Q: How does an antibody grip a surface made mostly of loops, where lysines, histidines and exposed backbone need polar partners while neighboring greasy patches need covering? The target is the Rieske iron-sulfur subunit of the cytochrome bc1 complex from Nonomuraea mesophila.

Target sequence: MKGKVLAKTADVPVGGGTLNEDLKIVVTQPEEGVYKAFSSLCTHKGCVVSTPENNVITCACHGSEFAADSGKATKGPATGGLAAYQVKVEGDGIVVA

Starting antibody Fv: VH: QVQLVQSGAEVKKPGSSVKVSCKASGGSISKLVISWVRQAPGQGLEWMGWILQIYELQNYAQKFQGRVIITADESSNTAYMELNSLKSEDTAVYYCAKAIDDDDDDDDYYYADILDIWGQGTMVTVSS VL: DIVLTQTPLSLPVSLGDQASISCRSSQSLDDYDDDDDLHWYLQKPGQSPKLLIYKVSNRASGVPDRFSGSGSGTDFTLKISRVEAEDLGVYFCSQGDYDMRLTFGAGTKLELK

Predicted complex (target, then binder):
């Protein structure tokens, strides 16, 4: 994963995010200029999560929710958090560090 | 159909490590969920963990966290389970198994818990 | 972790008998809108385990229709309508309902009287 370009900064709304479907990663911007990346595979049953709305990542399969800033599960049935990746901004891209 | 073939039996001393291999044919191991399950003589099945290498995802049973390392190598199409700090109670047959495929590529589901193809098992004996 | 309790641990039978094996979960496996994630494996003597039934009642490929599974929540049952010699071995239930972690029951040995 290290060095992979996940998304452009312009494609990640504040309080929202974008999916990298090939890498199964959701990129979020919980605060302006702060970018986070998590596995998009829900820890309950491996469904692909939605991009966040108001910093809440939702899995449509069974209604699990995750915090967009930490990936922690905030509403079950999932109890484990989404796997996190460290990222950095390089130019207009968000890259796995 | 996927097949899983494991490395041969091993005899180990307490305190050492063992690394069991699981070679896949008929599919790419990096795209499979591969679990490791062990069975002590005359005992039941004990899940150790799984790997989904393509997304760099792993999950370990709490009992084995810190002692087990599960890896996969796409170039050799082989998964590995390494168990460290061996004790006599680690004497068991170690199986690799793949989770059932959801044949619908549009459905991004992973059924990690339904193990449909199993390797032949590898006996690991830990004795002084 | 969820604990699966199988009963009986040993089930002596004659060929042609009906057999019934119970699996009880320490927590409900009710998966909202999905079938419960309770599965069954058969390990014949000297062999690797083989998937028998998945998601409570779905028979795996090649499994004869004399095998059936039922139940929900915490209580699940595997039934064999007419035991044949190739059915002898150890039956395990398993689950993976939470956090994609797996656990197994202790097993039920189906053996001749």
């Amino acid at each position: 994963m290290k060095g992979k370009v996940l998304a452009k900064t312009a494609d990640v709304p504040v309080g929202g995010g974008t999916l990298n479907e090939d890498l199964k990663i959701v990129v979020t911007q919980p605060e302006e200029g702060v970018y986070k990346a998590f596995s998009s595979l829900c820890t309950h049953k491996g469904c692909v999560v939605s991009t966040p709305e108001n910093n809440v990542i939702t899995c449509a399969c069974h209604g699990s929710e995750f915090a967009a800033d930490s990936g922690k599960a905030t509403k079950g049935p999932a109890t484990g958090g989404l796997a996190a990746y460290q990222v950095k901004v390089e130019g207009d891209g968000i890259v796995v560090a | 159909q996927v097949q899983l073939v494991q490395s041969g039996a091993e005899v180990k001393k307490p305190g050492s490590s063992v690394k069991v291999s699981c070679k896949a044919s008929g599919g790419s191991i990096s795209k499979l969920v591969i679990s490791w399950v062990r069975q002590a003589p005359g005992q039941g099945l004990e899940w150790m963990g799984w790997i989904l290498q393509i997304y760099e995802l792993q999950n370990y049973a709490q009992k084995f966290q810190g002692r087990v390392i599960i890896t996969a190598d796409e170039s050799s199409n082989t998964a590995y389970m390494e168990l460290n700090s061996l004790k006599s109670e680690d004497t068991a047959v170690y199986y690799c198994a793949k989770a059932i495929d959801d044949d619908d590529d549009d459905d991004d589901y992973y059924y990690a818990d339904i193990l449909d193809i199993w390797g032949q098992g590898t006996m690991v004996t830990v004795s002084s | 972790d969820i604990v699966l309790t199988q009963t009986p641990l040993s089930l002596p039978v004659s060929l042609g008998d009906q057999a019934s094996i119970s699996c009880r979960s320490s927590q409900s496996l009710d998966d909202y809108d999905d079938d419960d994630d309770l599965h069954w494996y058969l390990q014949k003597p000297g062999q690797s385990p083989k998937l028998l039934i998945y998601k409570v009642s779905n028979r795996a490929s090649g499994v004869p229709d004399r095998f059936s599974g039922s139940g929900s929540g915490t209580d699940f049952t595997l039934k064999i309508s007419r035991v044949e010699a190739e059915d002898l071995g150890v039956y395990f239930c398993s689950q993976g309902d939470y956090d994609m972690r797996l656990t197994f029951g202790a097993g039920t040995k189906l053996e001749l009287k």

A: It has to match charge, hydrogen bonding and shape at once. All structures and outcomes here are computed predictions, with nothing measured in a lab. H: and L: mark the antibody's heavy and light chains, unprefixed residues are the target's, and numbering is sequential along each chain. The parent is the best design so far.

Q: L:Asp99, in CDR-L3, hydrogen-bonds to Thr79 and to the backbone of Thr79 and Gly80. Does L:Asp99→Asn tend to improve or spoil binding?

A: It is predicted to spoil it badly, leaving no reliable bound pose. A carboxylate accepts hydrogen bonds through both oxygens, and the neutral amide probably suits this loop less well.

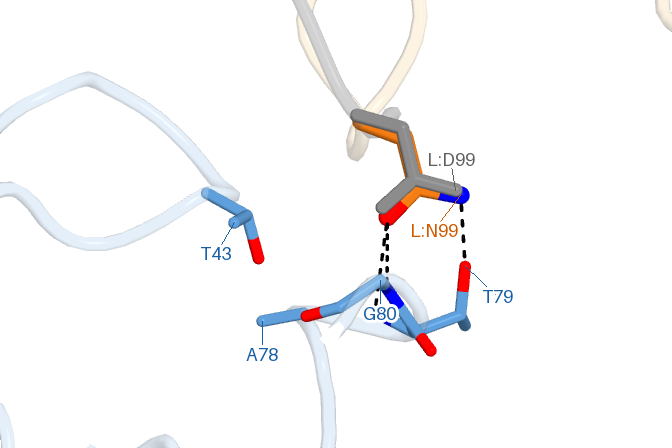
L:Asp99→Asn near Thr79 and Gly80, with the old side chain gray, the new one orange and target residues blue. Only one of the repeated predictions is pictured each time, with dashes for its possible hydrogen bonds; some don't hold up in repeat predictions, and the text doesn't count them.

Q: H:Leu57, in CDR-H2, rests against Leu41. After H:Leu57→Thr, does binding go down?

A: Yes, predicted binding drops steeply, and the complex cannot be placed with confidence. Threonine is shorter and more polar, so it likely covers Leu41 poorly.

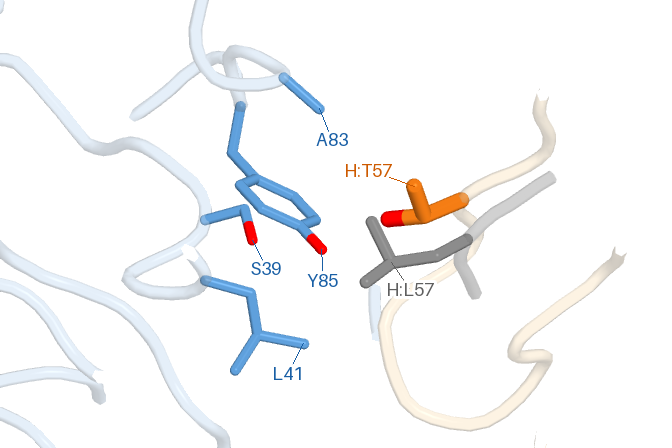
H:Leu57→Thr near Leu41 and Tyr85.

Q: H:Tyr110, in CDR-H3, also lies against Leu41. Suppose H:Tyr110→Phe were present. Would this be a poorer binder?

A: No, a better one in the prediction, and it becomes the parent. The ring now packs against Gly46, as does H:Tyr109. L:Asp97 gains a salt bridge to Lys45, and L:Met100 reaches His44. Losing the hydroxyl may let the ring settle closer to that loop.

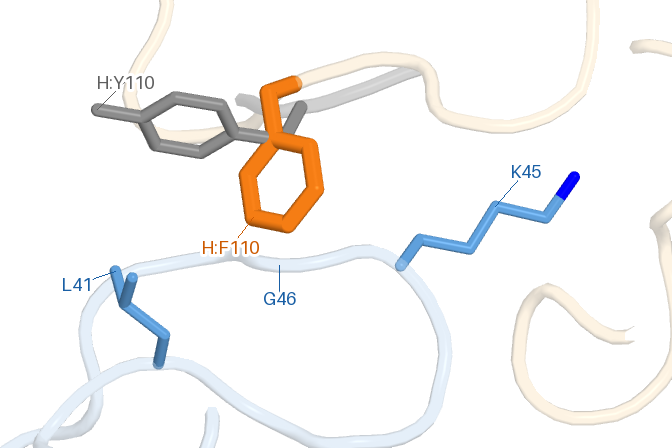
H:Tyr110→Phe near Leu41, Lys45 and Gly46.

Q: L:Asp99 still bonds to Thr79 and Gly80. Does L:Asp99→Leu help or harm?

A: It harms predicted binding severely, and no trustworthy pose emerges. Leucine's side chain cannot form hydrogen bonds, so it presumably leaves the loop's polar groups unsatisfied.

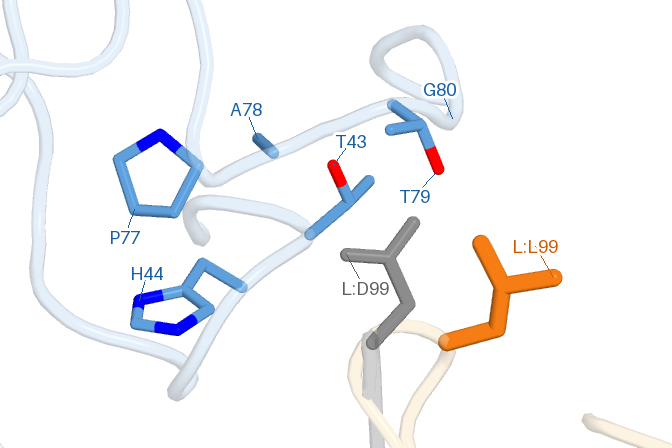
L:Asp99→Leu near Thr79 and Gly80.

Q: L:Met100, in CDR-L3, lies along Thr43, His44 and Lys45. Does binding fall after L:Met100→Leu?

A: Yes, it is computed to fall a long way. Leucine touches the same residues, but H:Tyr109 loses Gly46 and L:Tyr32 loses Pro77. Its branched shape may fit less easily than flexible methionine, disturbing the neighboring loops.

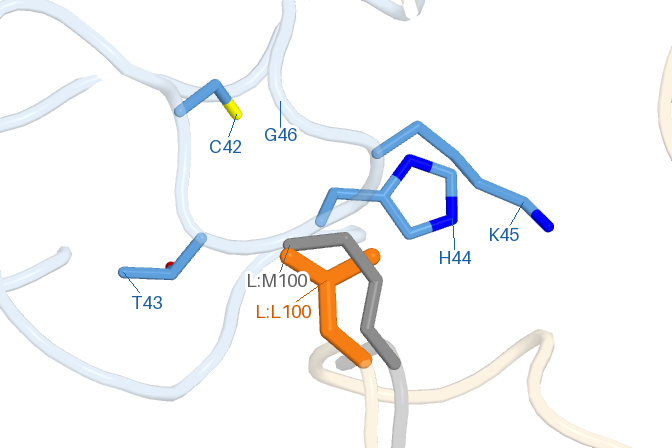
L:Met100→Leu near Thr43, His44 and Lys45.

Q: H:Glu56 hydrogen-bonds to the Met1 backbone. In CDR-L1, L:Tyr32 packs against His62 and Pro77, and L:Asp37 forms a salt bridge with Lys45. With H:Glu56→Asn + L:Tyr32→Arg + L:Asp37→Gly, would the binder be poorer?

A: Yes, much poorer by prediction. The asparagine lies against Tyr85 instead, the arginine only grazes His62, and the glycine has no lasting contact. L:Asp97 gains contacts with His44 and Lys45, but L:Asp99 loses its bond to Gly80. Any of these losses could matter, and no single substitution can be blamed.

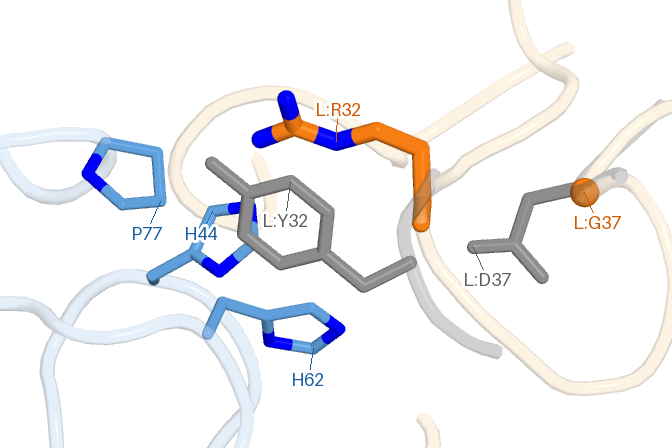
L:Tyr32→Arg + L:Asp37→Gly near His44, His62 and Pro77, with the old binder overlaid on the new pose.

Q: L:Asp97, in CDR-L3, pairs with Lys45. Does L:Asp97→Thr improve or spoil binding?

A: Neither, as modelled, so the parent stays. Threonine just brushes His44, and L:Met100 loses its contact there. The salt bridge seems dispensable, perhaps because L:Asp37 already supplies Lys45 with a countercharge.

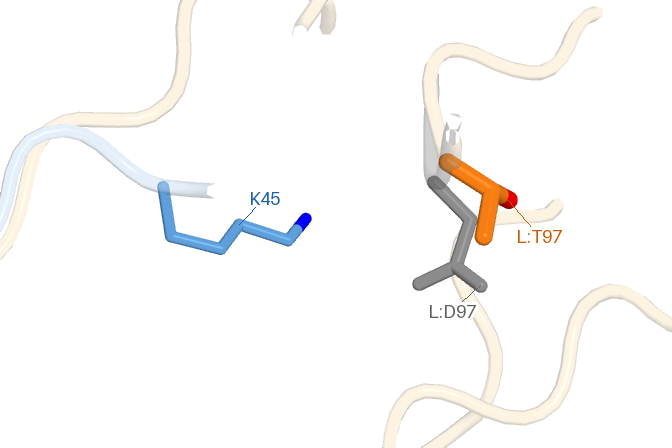
L:Asp97→Thr near Lys45.

Q: L:Met100 lines Thr43, His44 and Lys45. After L:Met100→Gln, does binding go down?

A: No, predicted binding stays about level, and methionine is kept. Glutamine only skims Thr43 through Gly46. H:Tyr109 trades Gly46 for a hydrogen bond to His62, H:Phe110 makes a backbone bond with Lys45, and the L:Asp97 salt bridge goes. Glutamine, unlike leucine, is slender and flexible like methionine, so shape may count more than greasiness here.

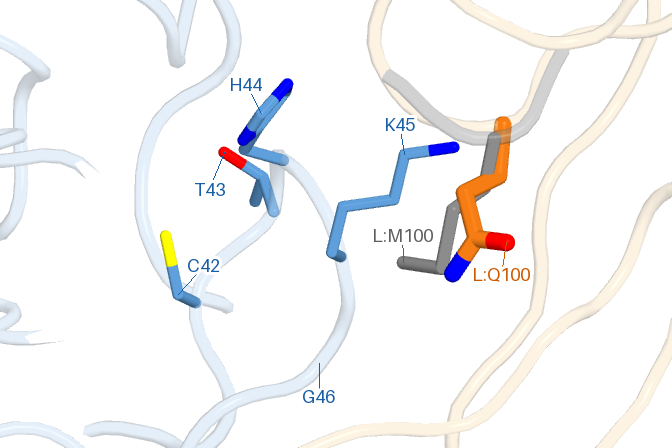
L:Met100→Gln near Thr43, His44, Lys45 and Gly46.

Q: H:Tyr55, in CDR-H2, covers Leu23, Lys24 and Leu41 and makes a backbone hydrogen bond to Tyr85. Suppose H:Tyr55→Val were present. Would binding suffer?

A: Yes, it is expected to suffer greatly, and no dependable pose remains. Valine is hydrophobic but probably too small to span the patch the ring covers.

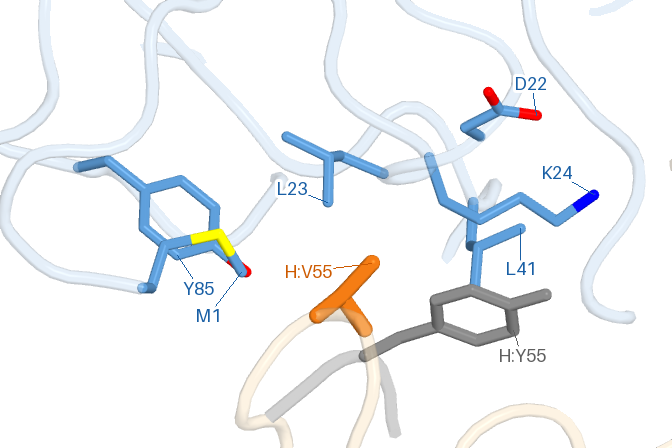
H:Tyr55→Val near Leu23, Lys24, Leu41 and Tyr85.

Q: L:Tyr98, in CDR-L3, touches Pro77 in the starting design but has no consistent contact in the parent. Does L:Tyr98→Gly help or harm?

A: It helps predicted binding, and this variant becomes the parent. Glycine makes no stable contact either, but L:Asp31 gains a hydrogen bond to His62 and L:Asp99 reaches Thr43, while L:Tyr32 leaves Pro77. The benefit is probably indirect, with less bulk or a freer backbone letting the neighbors settle.

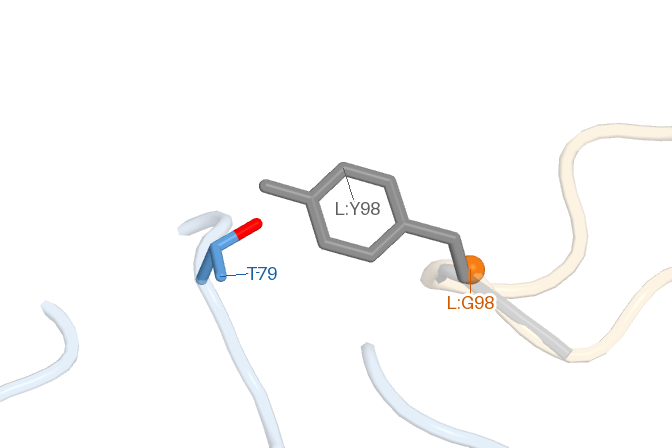
L:Tyr98→Gly near Thr79.

Q: L:Asp99 now touches Thr43 as well as bonding to Thr79 and Gly80. In this parent, does binding go down after L:Asp99→Asn?

A: Yes, the prediction is lower, though the drop is milder than before. Asparagine bonds to the backbone of Pro77 and Thr79 and rests on Ala78, but misses Gly80 and the Thr79 side chain. H:Tyr109 also loses Gly46. Together with the leucine result, this suggests that the loop prefers a carboxylate.

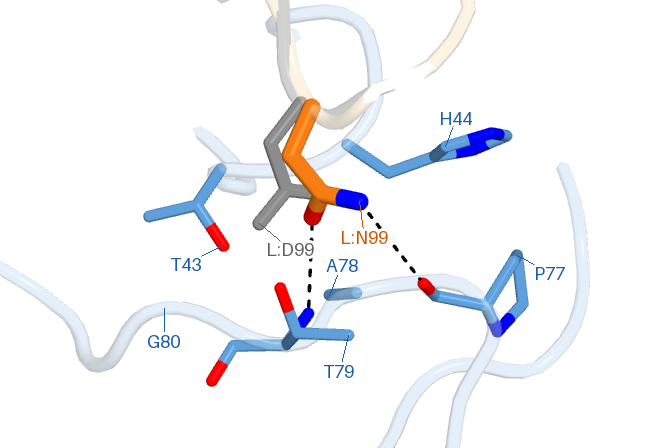
L:Asp99→Asn near Pro77, Ala78, Thr79 and Gly80.

Q: L:Arg101, in CDR-L3, has no persistent contact with the target. Would L:Arg101→Gln make a poorer binder?

A: Yes, a poorer one as computed. Glutamine also stays clear of the target, and H:Tyr109 loses Gly46. The contacts do not really explain the drop, though arginine might support the antibody's own acidic loops.

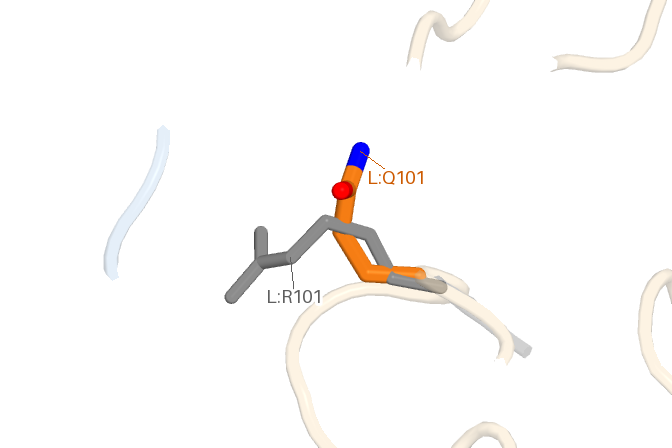
L:Arg101→Gln, with no target residue close enough to draw.

Q: In CDR-H3, H:Asp108 shares a backbone hydrogen bond with Val48, and H:Tyr109 packs against Gly46 and Cys47. L:Asp37 pairs with Lys45. Does H:Asp108→Tyr + H:Tyr109→Leu + L:Asp37→Glu improve or spoil binding?

A: It is predicted to improve it, and the whole set passes into the parent. H:Tyr108 lies against Lys45, Cys47 and His62, and hydrogen-bonds to His62. H:Leu109 covers Lys24 and Leu41 and bonds backbone to backbone with Gly46. L:Glu37 keeps the salt bridge. L:Tyr32 regains Pro77, while L:Asp31 lets go of Lys45 and His62. CDR-H3 seems to cover the site more fully, but this variant alone cannot divide the credit.

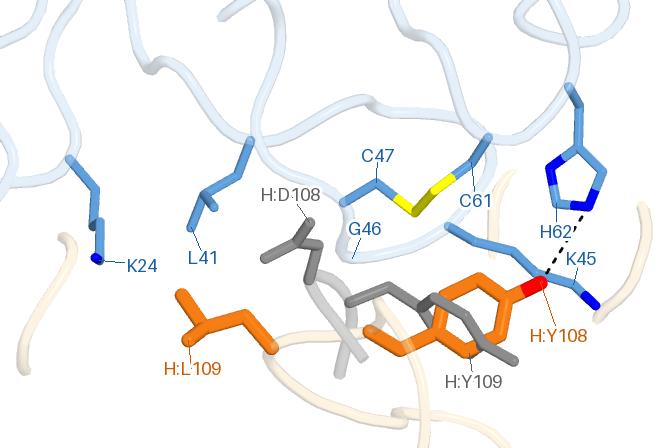
H:Asp108→Tyr + H:Tyr109→Leu near Lys24, Leu41, Lys45, Cys47 and His62.

Q: H:Tyr108 contacts Lys45, Cys47 and His62. After H:Tyr108→Gln, does binding fall?

A: No, modelled binding is about unchanged, and tyrosine stays. Glutamine packs against Lys45 and hydrogen-bonds to its backbone. The ring and its His62 bond therefore seem replaceable.

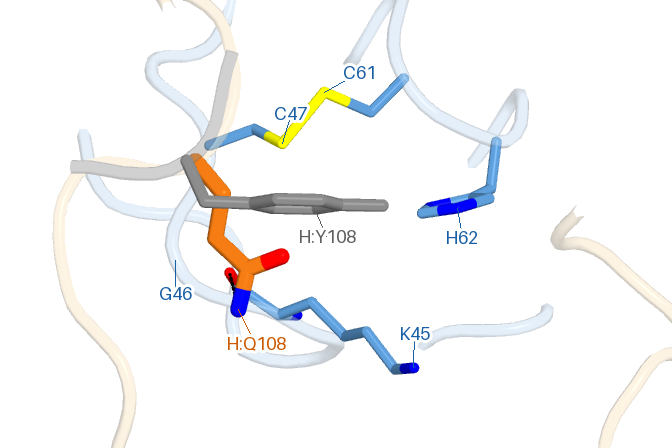
H:Tyr108→Gln near Lys45, Cys47 and His62.

Q: Suppose H:Tyr108→Asp replaced that same ring beside Lys45, Cys47 and His62. Would the binder be poorer?

A: Yes, poorer in the prediction. Aspartate turns to Val48 and forms a salt bridge with Lys24. H:Leu109 shifts toward Lys45 and Cys47, losing Lys24 and its Gly46 bond, and H:Phe110 comes off Leu41. The charge pair apparently draws the loop out of a better arrangement, which both tyrosine and glutamine allow.

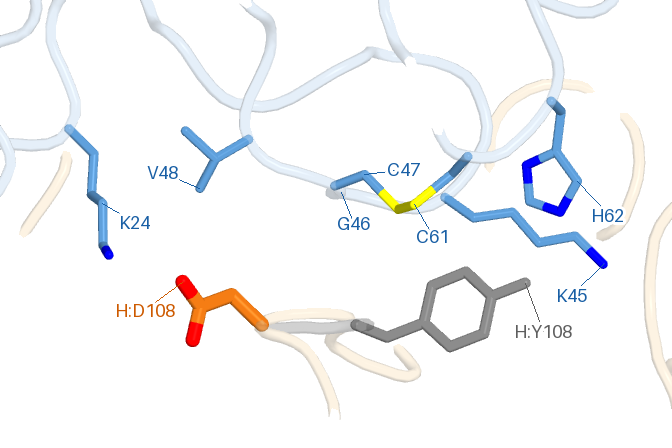
H:Tyr108→Asp near Lys24, Lys45, Val48 and His62.

Q: Which design comes out best overall?

A: The one carrying H:Asp108→Tyr + H:Tyr109→Leu + H:Tyr110→Phe + L:Asp37→Glu + L:Tyr98→Gly. It is predicted to bind far better than the starting design, with a confidently modelled interface.

Its sequence: VH: QVQLVQSGAEVKKPGSSVKVSCKASGGSISKLVISWVRQAPGQGLEWMGWILQIYELQNYAQKFQGRVIITADESSNTAYMELNSLKSEDTAVYYCAKAIDDDDDDDYLFYADILDIWGQGTMVTVSS VL: DIVLTQTPLSLPVSLGDQASISCRSSQSLDDYDDDDELHWYLQKPGQSPKLLIYKVSNRASGVPDRFSGSGSGTDFTLKISRVEAEDLGVYFCSQGDGDMRLTFGAGTKLELK

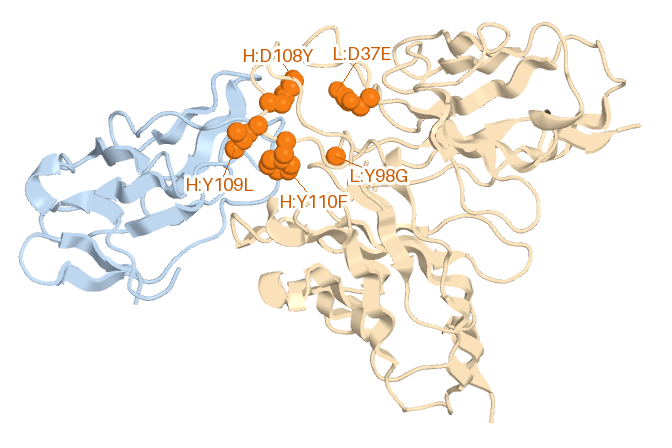
The whole final complex, with the target pale blue, the binder pale orange and the changed side chains as orange spheres.

Q: What does this target want from a binder?

A: Around Lys24 and Leu41, the predictions favor generous hydrophobic cover from H:Tyr55 and H:Leu57, joined by H:Leu109 and H:Phe110. At Thr79 and Gly80, they favor the carboxylate of L:Asp99. Along Thr43 to Lys45, they prefer a slender, flexible side chain at L:100 and a neutral hydrogen-bonding one, tyrosine or glutamine, at H:108. Glycine at L:98 and arginine at L:101 are favored without steady target contact. The best design also has L:Glu37 paired with Lys45, L:Tyr32 against His62 and Pro77, and H:Glu56 at Met1, though none is tested alone.

The predictions argue against shrinking H:Tyr55 or H:Leu57, neutralizing L:Asp99, putting leucine at L:100, or restoring aspartate at H:108. An extra salt bridge to a target lysine does not by itself make a better predicted binder.